How does a small protein grip a surface that mixes oily side chains, charges of both signs and exposed backbone? That is the puzzle set by this site on the epoxyqueuosine reductase QueH, where helices and loops face the strands of a 63-residue minibinder. All structures and changes in binding here are computed, not measured.

The target sequence is: MKRILLNVCCAPDATHSINVLHENGFYIVTFFYNPNIHPQEEYEARFNDMIKLAKKMQIENIADIPYDIEEWKKRCDLWAKEKEGGKRCIECFKLRLEKSAQKAKELGIDTFATTLTISPHKNADLINKLGKEIAETYGIKYYESNFKKKDGFKKSIELSKKYNLYRQNYCGCIYSKKNVL

The starting binder is: QLYMTAIEVRSKKGKIYYFVFERREDESGNVTYKYTVFDDDGPKSFAKRSDAVAHLLRVLAAD

Predicted structure:
């Protein structure tokens, strides 16, 4: 059985992605690394929901990197004023994909993927291009997929209800939160 | 400051459970801990590591 490391941003987006990868014959190891999430309460909610999902689906999940927003700020704060999807988000994607490739290599897993492509608000082609470039740097493979195809977002909503998961209303970073007073 | 990690624990039958460790430090330097076991009934949290471990061992034994 071929192993794959799946970078996961949140439990709802992970559900459909796990099912797709399982149907393609992979043994999935999920990796929760999301230094972008703020405030700490939102990080807790997403962390705990991913553990709940992993328990319910009986999947291996790795969440061994402590929450450290300062590492994220070093990459992303220069671009604080960028619109969503601009340079800030690109640097955020790079950081998370780089850590995912590093983790896969540490575990002897030769292939990684990401749930970042399931969001209708994210550029899947750009994310896949970054993933391929990072995989080349680390000497491993990137599984190129657009999980939002075949109604992936709708399926993630259905599975979220099935597993009673928290559905977030923003990407998690402080600069994308709306209606802050 | 929040430190939060998860450890996968498997029963003899290979069933997966999770043990989540949390450490919080507030601006005054006060540190609190929280330990959560994710079993079939969902998360159950404890202030003491020994209580969480005891619960996990009971869950593993009952599996």
């Amino acid at each position: 059985m071929k192993r794959i490391l799946l970078n996961v941003c949140c439990a709802p987006d992970a559900t459909h992605s796990i099912n797709v990868l399982h149907e393609n014959g992979f043994y999935i190891v999920t990796f929760f690394y999301n230094p972008n999430i703020h405030p700490q309460e939102e990080y807790e909610a997403r962390f705990n929901d991913m553990i709940k999902l992993a328990k319910k689906m009986q999947i291996e999940n790795i969440a061994d990197i402590p929450y450290d927003i300062e590492e994220w700020k070093k990459r992303c704060d220069l671009w604080a004023k960028e619109k969503e999807g601009g340079k800030r988000c690109i640097e955020c994607f790079k950081l998370r994909l780089e850590k995912s490739a590093q983790k896969a290599k540490e575990l002897g897993i030769d292939t990684f993927a990401t749930t970042l492509t399931i969001s209708p608000h994210k550029n899947a082609d750009l994310i896949n291009k970054l993933g391929k470039e990072i995989a080349e740097t680390y000497g491993i493979k990137y599984y190129e997929s657009n999980f939002k195809k075949k109604d992936g977002f709708k399926k993630s909503i259905e599975l979220s209800k099935k597993y009673n998961l928290y559905r977030q209303n923003y990407c998690g970073c402080i600069y994308s939160k709306k209606n802050v007073l | 400051q929040l430190y939060m990690t998860a450890i996968e624990v498997r029963s003899k039958k290979g069933k997966i459970y999770y043990f989540v460790f949390e450490r919080r430090e507030d601006e005054s330097g006060n540190v609190t801990y929280k330990y959560t076991v994710f079993d079939d009934d969902g998360p159950k949290s404890f202030a003491k590591r020994s209580d969480a471990v005891a619960h996990l061992l009971r869950v593993l034994a009952a599996d």

Each mutant is made from the parent sequence, the best design so far, and judged against it. Edits are always in the binder.

Problem. Met4, on the binder's first strand, rests against target Tyr43, Glu44 and Phe47. Ala6 touches target Phe47 and Ile51 and forms a backbone hydrogen bond with Ala63. Do Met4→Phe and Ala6→Leu cost any predicted binding?

Solution. Yes, a great deal, and the mutant has no reliable bound structure. Both edits add bulk near the target's Phe47, so crowding is plausible, though either could be responsible.

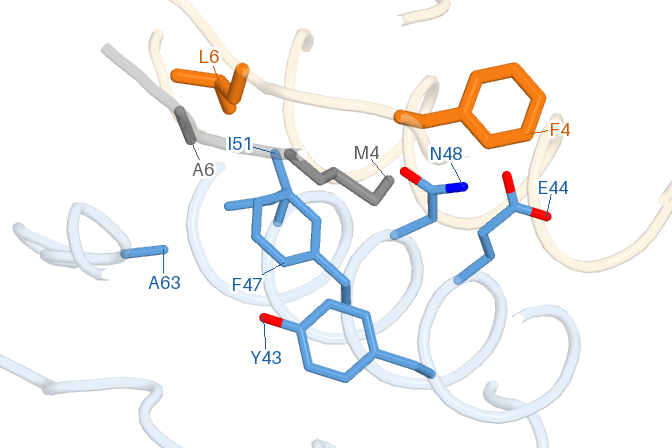
Met4→Phe and Ala6→Leu overlaid on the parent's pose near target Phe47 and Ile51, with old side chains gray, new ones orange and target residues blue. Each close-up shows one of several predicted models, with close polar atoms joined by dashes; the text counts only contacts that most of the models share.

Problem. Ile16, on the second strand, lies against target Gln58 and makes a backbone hydrogen bond to it. Is predicted binding up, down or flat after Ile16→Val?

Solution. Down. Valine keeps these contacts and adds a backbone hydrogen bond to target Lys55, so the contacts do not explain the loss. The shorter side chain may cover the loop less well.

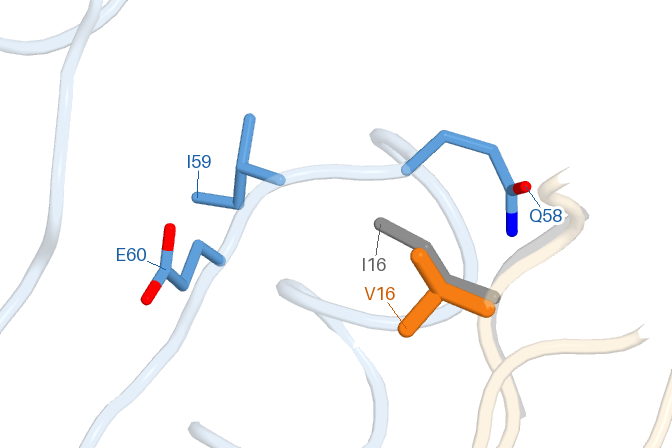
Ile16→Val beside target Gln58, Ile59 and Glu60.

Problem. Tyr18 sits among target Ile51, Ala54, Lys55 and Asn61 and hydrogen-bonds to the backbone of Ile59 and Asn61. Phe38, on the third strand, covers target Asn48, Ile51 and Lys52. Are Tyr18→Phe and Phe38→Met positive, negative or null for predicted affinity?

Solution. Null, most likely, so neither is kept. Phe18 retains the packing without the hydrogen bonds, Met38 trades target Asn48 for Lys55, and the binder's Arg10 gains a salt bridge to Glu60. The tyrosine hydroxyl seems dispensable, unless other changes offset its loss.

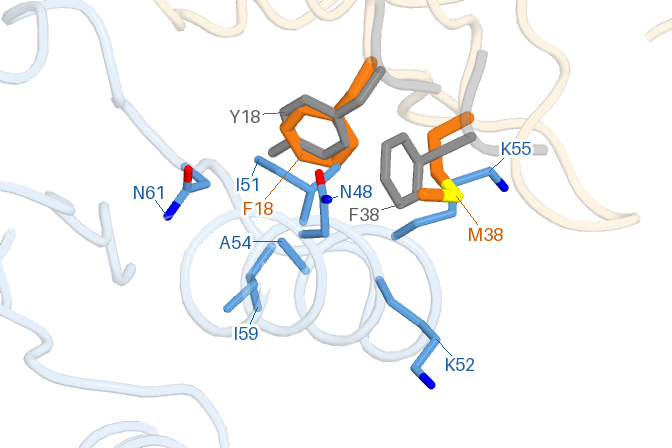
Tyr18→Phe and Phe38→Met around target Ile51, Lys52, Lys55 and Asn61.

Problem. Arg24, on the second strand, forms a salt bridge with target Glu44. How would binding shift if the binder took on Arg24→Gly?

Solution. It is predicted to weaken sharply, leaving no trustworthy pose. Glycine removes the positive charge and also tends to destabilize strands, so both the interface and the fold may suffer.

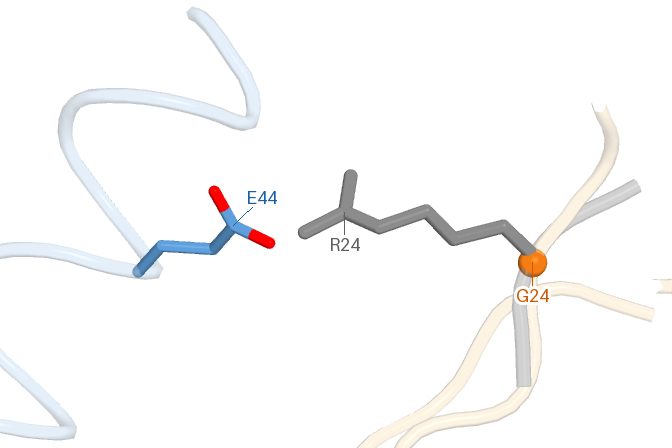
Arg24→Gly overlaid on the parent's pose beside target Glu44.

Problem. Tyr18 lies between the target's Ile51 helix and Asn61 loop, while Glu22 has no lasting target contact. Is there a predicted cost to Tyr18→Gln with Glu22→Asp?

Solution. Yes, a large one, with no dependable placement on the target. Since phenylalanine is tolerated at 18, losing the ring is a reasonable suspect. Aspartate is a poor strand former, however, and may contribute.

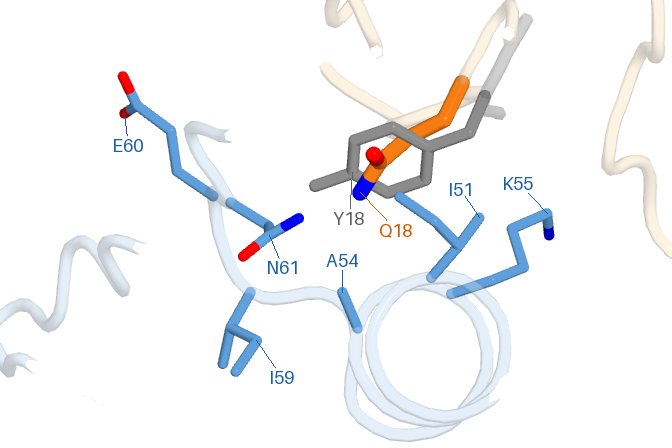
Tyr18→Gln among target Ile51, Ala54, Lys55 and Asn61.

Problem. Ala6 meets target Phe47 and Ile51 just where its backbone pairs with Ala63. Does Ala6→Ile send modelled binding up or down, or leave it flat?

Solution. Far down, and the complex becomes uncertain. This lone edit suggests that the space fits little more than a methyl group, which would also account for the earlier leucine mutant.

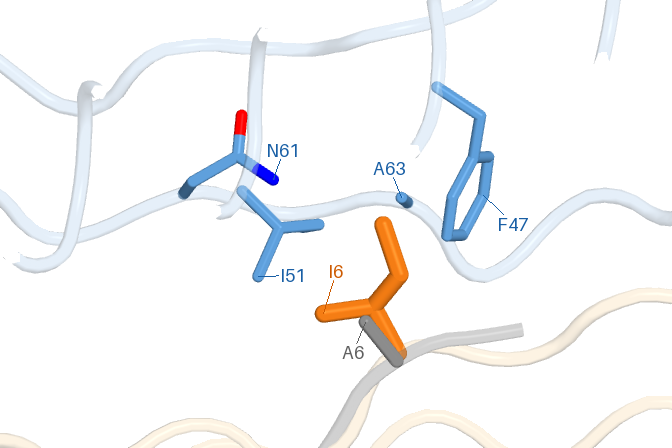
Ala6→Ile overlaid on the parent's pose near target Phe47, Ile51 and Ala63.

Problem. Leu2 touches target Gln40 and Tyr67, with a backbone hydrogen bond to that glutamine. The binder's Asp40, in a loop, pairs with target Lys55. Rate Leu2→Tyr with Asp40→Glu as positive, negative or null for expected affinity.

Solution. Strongly negative, most likely, with no convincing bound arrangement. The ring may be too large, or the longer acid may misplace the salt bridge; the pair cannot tell us which.

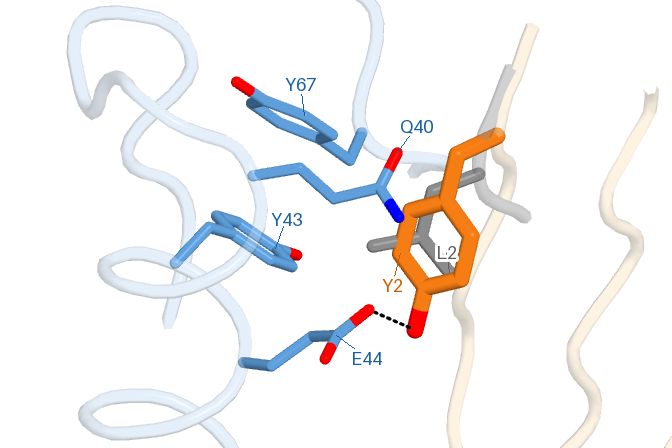
Leu2→Tyr near target Gln40, Tyr43 and Tyr67.

Problem. Leu2 contacts target Gln40 and Tyr67, and Ala6 contacts target Phe47 and Ile51. What would Leu2→Phe and Ala6→Val do to binding?

Solution. They are expected to weaken it greatly, and no clear pose emerges. Valine branches next to the backbone, as isoleucine does, so crowding at 6 could suffice. The effect of Phe2 remains unknown.

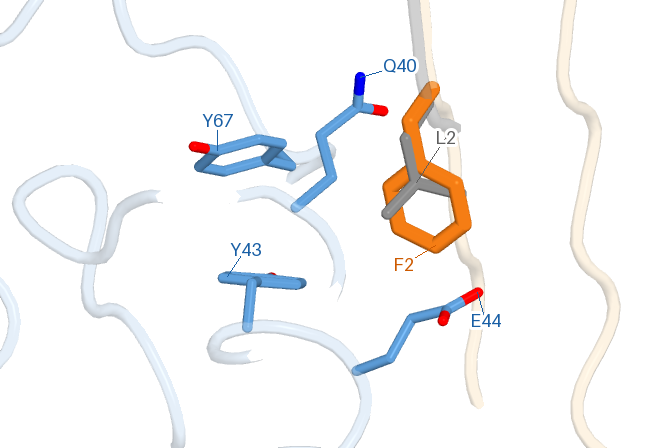
Leu2→Phe overlaid on the parent's pose near target Gln40 and Tyr67.

Problem. Tyr3 leans on target Pro66, and Phe38 on target Asn48, Ile51 and Lys52. Do Tyr3→His and Phe38→Ile cost us anything in modelled binding?

Solution. Yes, much is lost, and the binder's position is unresolved. Histidine offers the proline a smaller, more polar ring, while isoleucine may lack the reach of phenylalanine or methionine. Neither edit is tested alone.

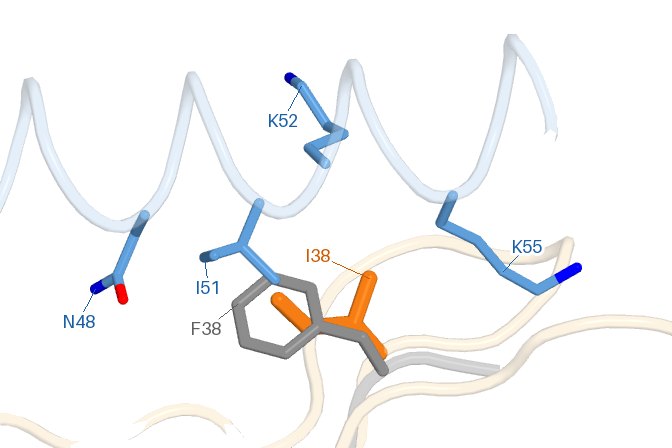
Phe38→Ile facing target Asn48, Ile51, Lys52 and Lys55.

Problem. Thr5, on the first strand, touches target Asp64. Arg58, in the binder's helix, makes no stable target contact. Up, down or flat: predicted binding after Thr5→Val and Arg58→Lys?

Solution. Up, and both edits enter the parent sequence. Val5 touches target Pro66 as well as Asp64, while Lys58 stays uninvolved. The binder's Arg10 gains a salt bridge to Glu60, and Phe38 loses Asn48. A methyl in place of a hydroxyl may suit the proline, but neither edit can claim sole credit.

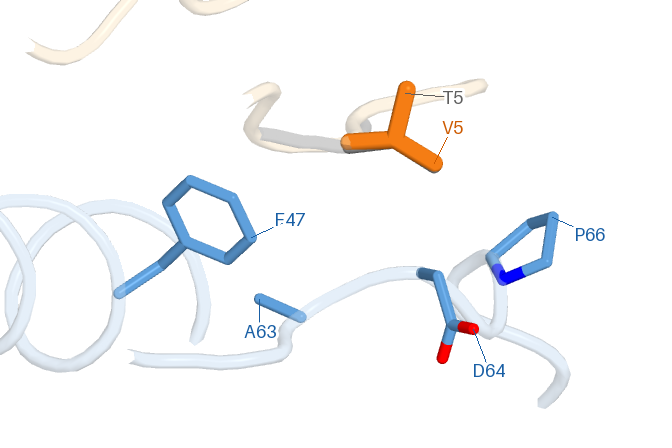
Thr5→Val near target Asp64 and Pro66.

Problem. Lys13 sits in a binder loop without a persistent target contact. Is Lys13→Thr positive, negative or null for computed affinity?

Solution. Null, most likely, and the parent sequence stands. Threonine finds no partner either, as expected for a position outside the interface.

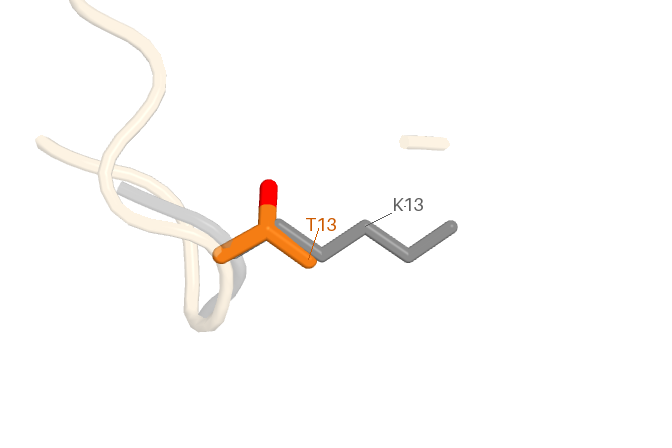
Lys13→Thr, with no target residue near enough to draw.

Problem. In the current parent sequence, Glu22 on the second strand lies near target Glu44, a like charge. How would binding respond to Glu22→Ala?

Solution. It is predicted to strengthen, and the edit is kept. Ala22 makes no regular target contact, but the binder's Lys34 now forms a salt bridge with Glu44. Met4 picks up target Tyr43, Phe38 regains Asn48, and Leu2 loses a contact with Glu44. Relief of repulsion is the likely reason for the gain.

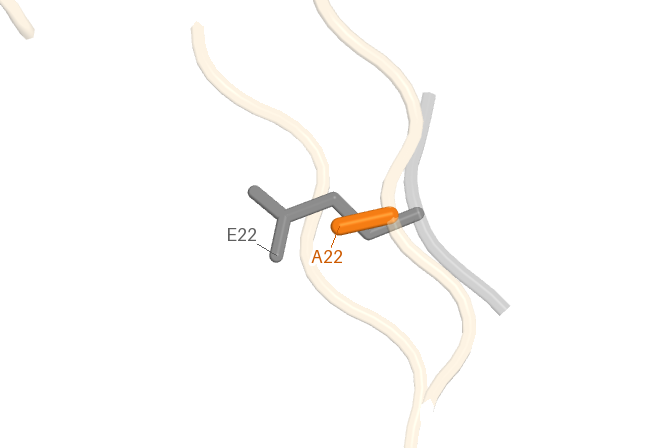
Glu22→Ala, with no target residue near enough to draw.

Problem. Met4 lies along target Tyr43, Glu44 and Phe47. Ile16 touches target Gln58 and Ile59. Do Met4→Tyr and Ile16→Val carry a predicted cost?

Solution. Yes, a heavy one, and no credible complex forms. Val16 alone gave a milder loss in an earlier parent, which casts suspicion on Tyr4. A rigid ring may not fit where flexible methionine does.

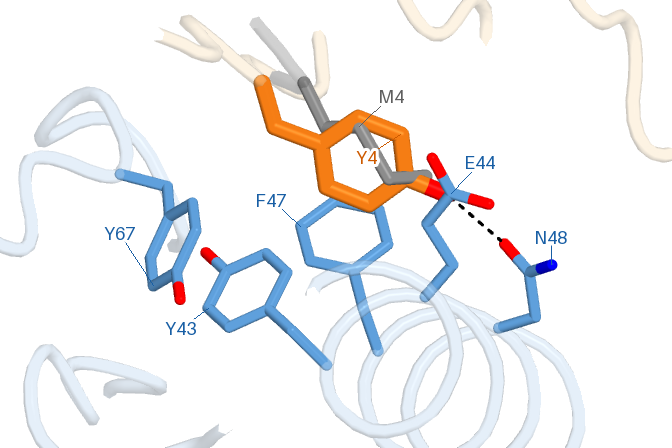
Met4→Tyr near target Tyr43, Glu44 and Phe47.

Problem. Glu8, on the first strand, presses against target Glu60 despite their like charges. Asp39, in a loop, only grazes target Lys55. Is computed binding up, down or flat after Glu8→Leu and Asp39→Glu?

Solution. Up, and the parent sequence takes both. Leu8 keeps the contact with Glu60 without the charge, while Glu39 still just brushes Lys55. The binder's Lys34 loses its salt bridge. Reduced repulsion at 8 is the natural reading, although that edit is not isolated.

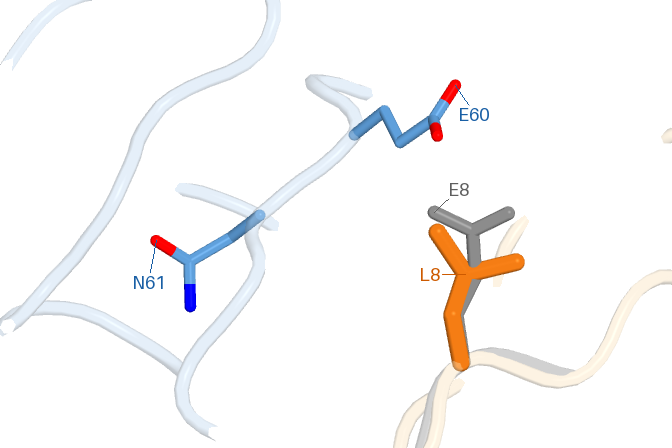
Glu8→Leu beside target Glu60 and Asn61.

Problem. Val5 rests on target Asp64 and Pro66, and Arg23 has no settled target contact. Rate Val5→Thr with Arg23→Met as positive, negative or null for predicted affinity.

Solution. Null, most likely, so neither is adopted. Thr5 only skims target Phe47 and Ala63, and Met23 finds no partner. The binder's Ala6 loses its backbone hydrogen bond and Arg10 its salt bridge, while Lys34 regains Glu44. These changes may balance, but the result cautions against calling Val5 essential.

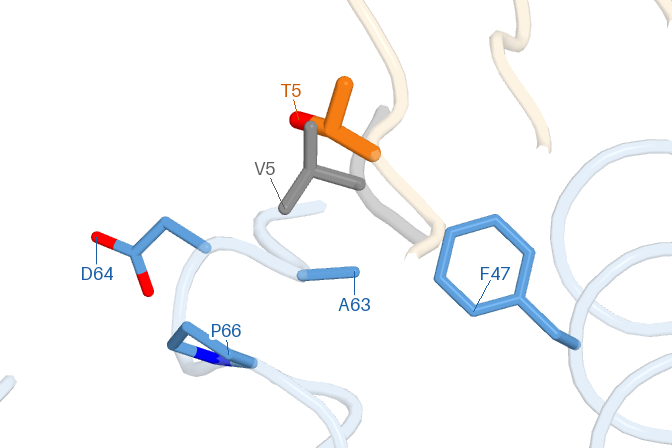
Val5→Thr near target Phe47, Ala63, Asp64 and Pro66.

Problem. Leu8 lies against target Glu60. How would binding shift with Leu8→Ile?

Solution. It is predicted to stay about the same, and leucine remains. Ile8 also touches Glu60, as the binder's Arg10 and Ile16 now do. Being uncharged may matter more here than exact shape.

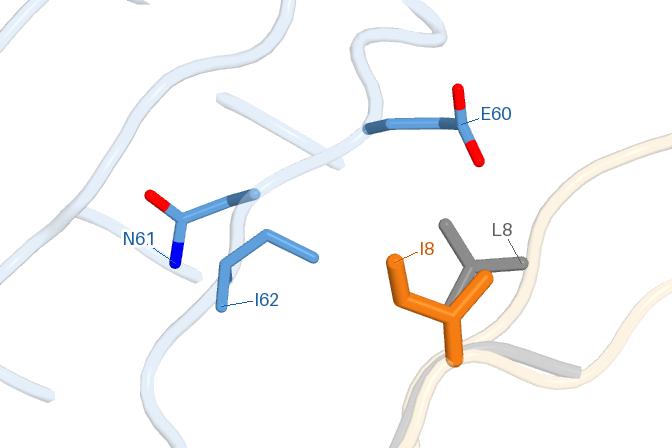
Leu8→Ile beside target Glu60, Asn61 and Ile62.

Problem. Arg10 hydrogen-bonds to target Tyr27 and forms a salt bridge with Glu60. Ile16 covers target Gln58 and Ile59. Do Arg10→Thr and Ile16→Val cost any predicted binding?

Solution. Yes, binding drops, and both are discarded. Thr10 loses arginine's partners, while Val16 gives up target Ile59 and adds a backbone hydrogen bond to Lys55. Valine is unfavorable by itself, so the arginine's share of the loss is unclear.

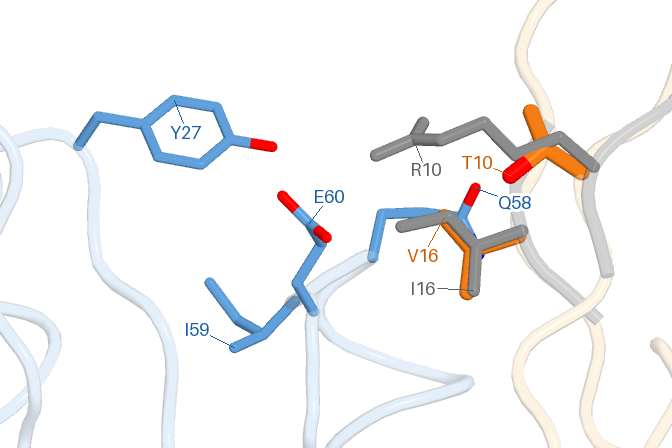
Arg10→Thr and Ile16→Val near target Tyr27, Gln58, Ile59 and Glu60.

The best design carries Thr5→Val, Glu8→Leu, Glu22→Ala, Asp39→Glu and Arg58→Lys. It is predicted to bind far better than the starting binder, with a confidently modelled interface.

Its sequence is: QLYMVAILVRSKKGKIYYFVFARREDESGNVTYKYTVFEDDGPKSFAKRSDAVAHLLKVLAAD

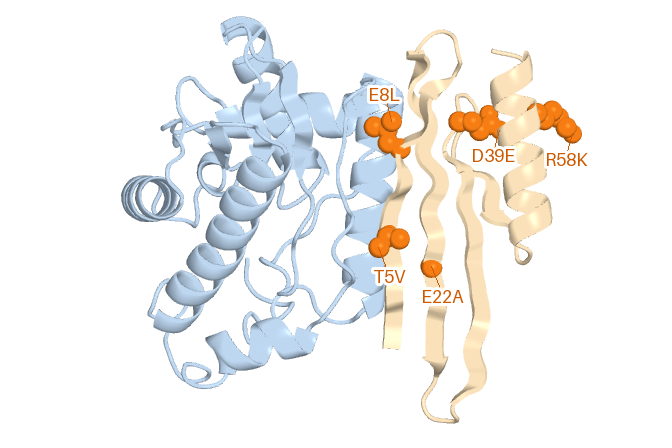
The final complex, with the target pale blue, the binder pale orange and side chains that differ from the start as orange spheres.

The predictions favor a close nonpolar fit around the target's Phe47 and Ile51. On the binder, that means a small alanine at 6, where the backbone pairs with target Ala63, flexible methionine at 4, valine at 20, an aromatic ring at 18, and phenylalanine or perhaps methionine at 38. Isoleucine is preferred to valine at 16, against the target's Gln58 loop. Larger residues at 6 are best avoided. Rings at 2 or 4 and glutamine at 18 also look risky, though they appear only in paired edits.

Around that core, the predictions favor attention to charge. The binder's Arg24 answers target Glu44, and its removal is very costly. Binder Arg10 pairs with target Glu60 and binder Asp40 with target Lys55, though neither is tested alone. Above all, the better designs keep acids away from the target's glutamates, with alanine at binder position 22 and leucine or isoleucine at 8.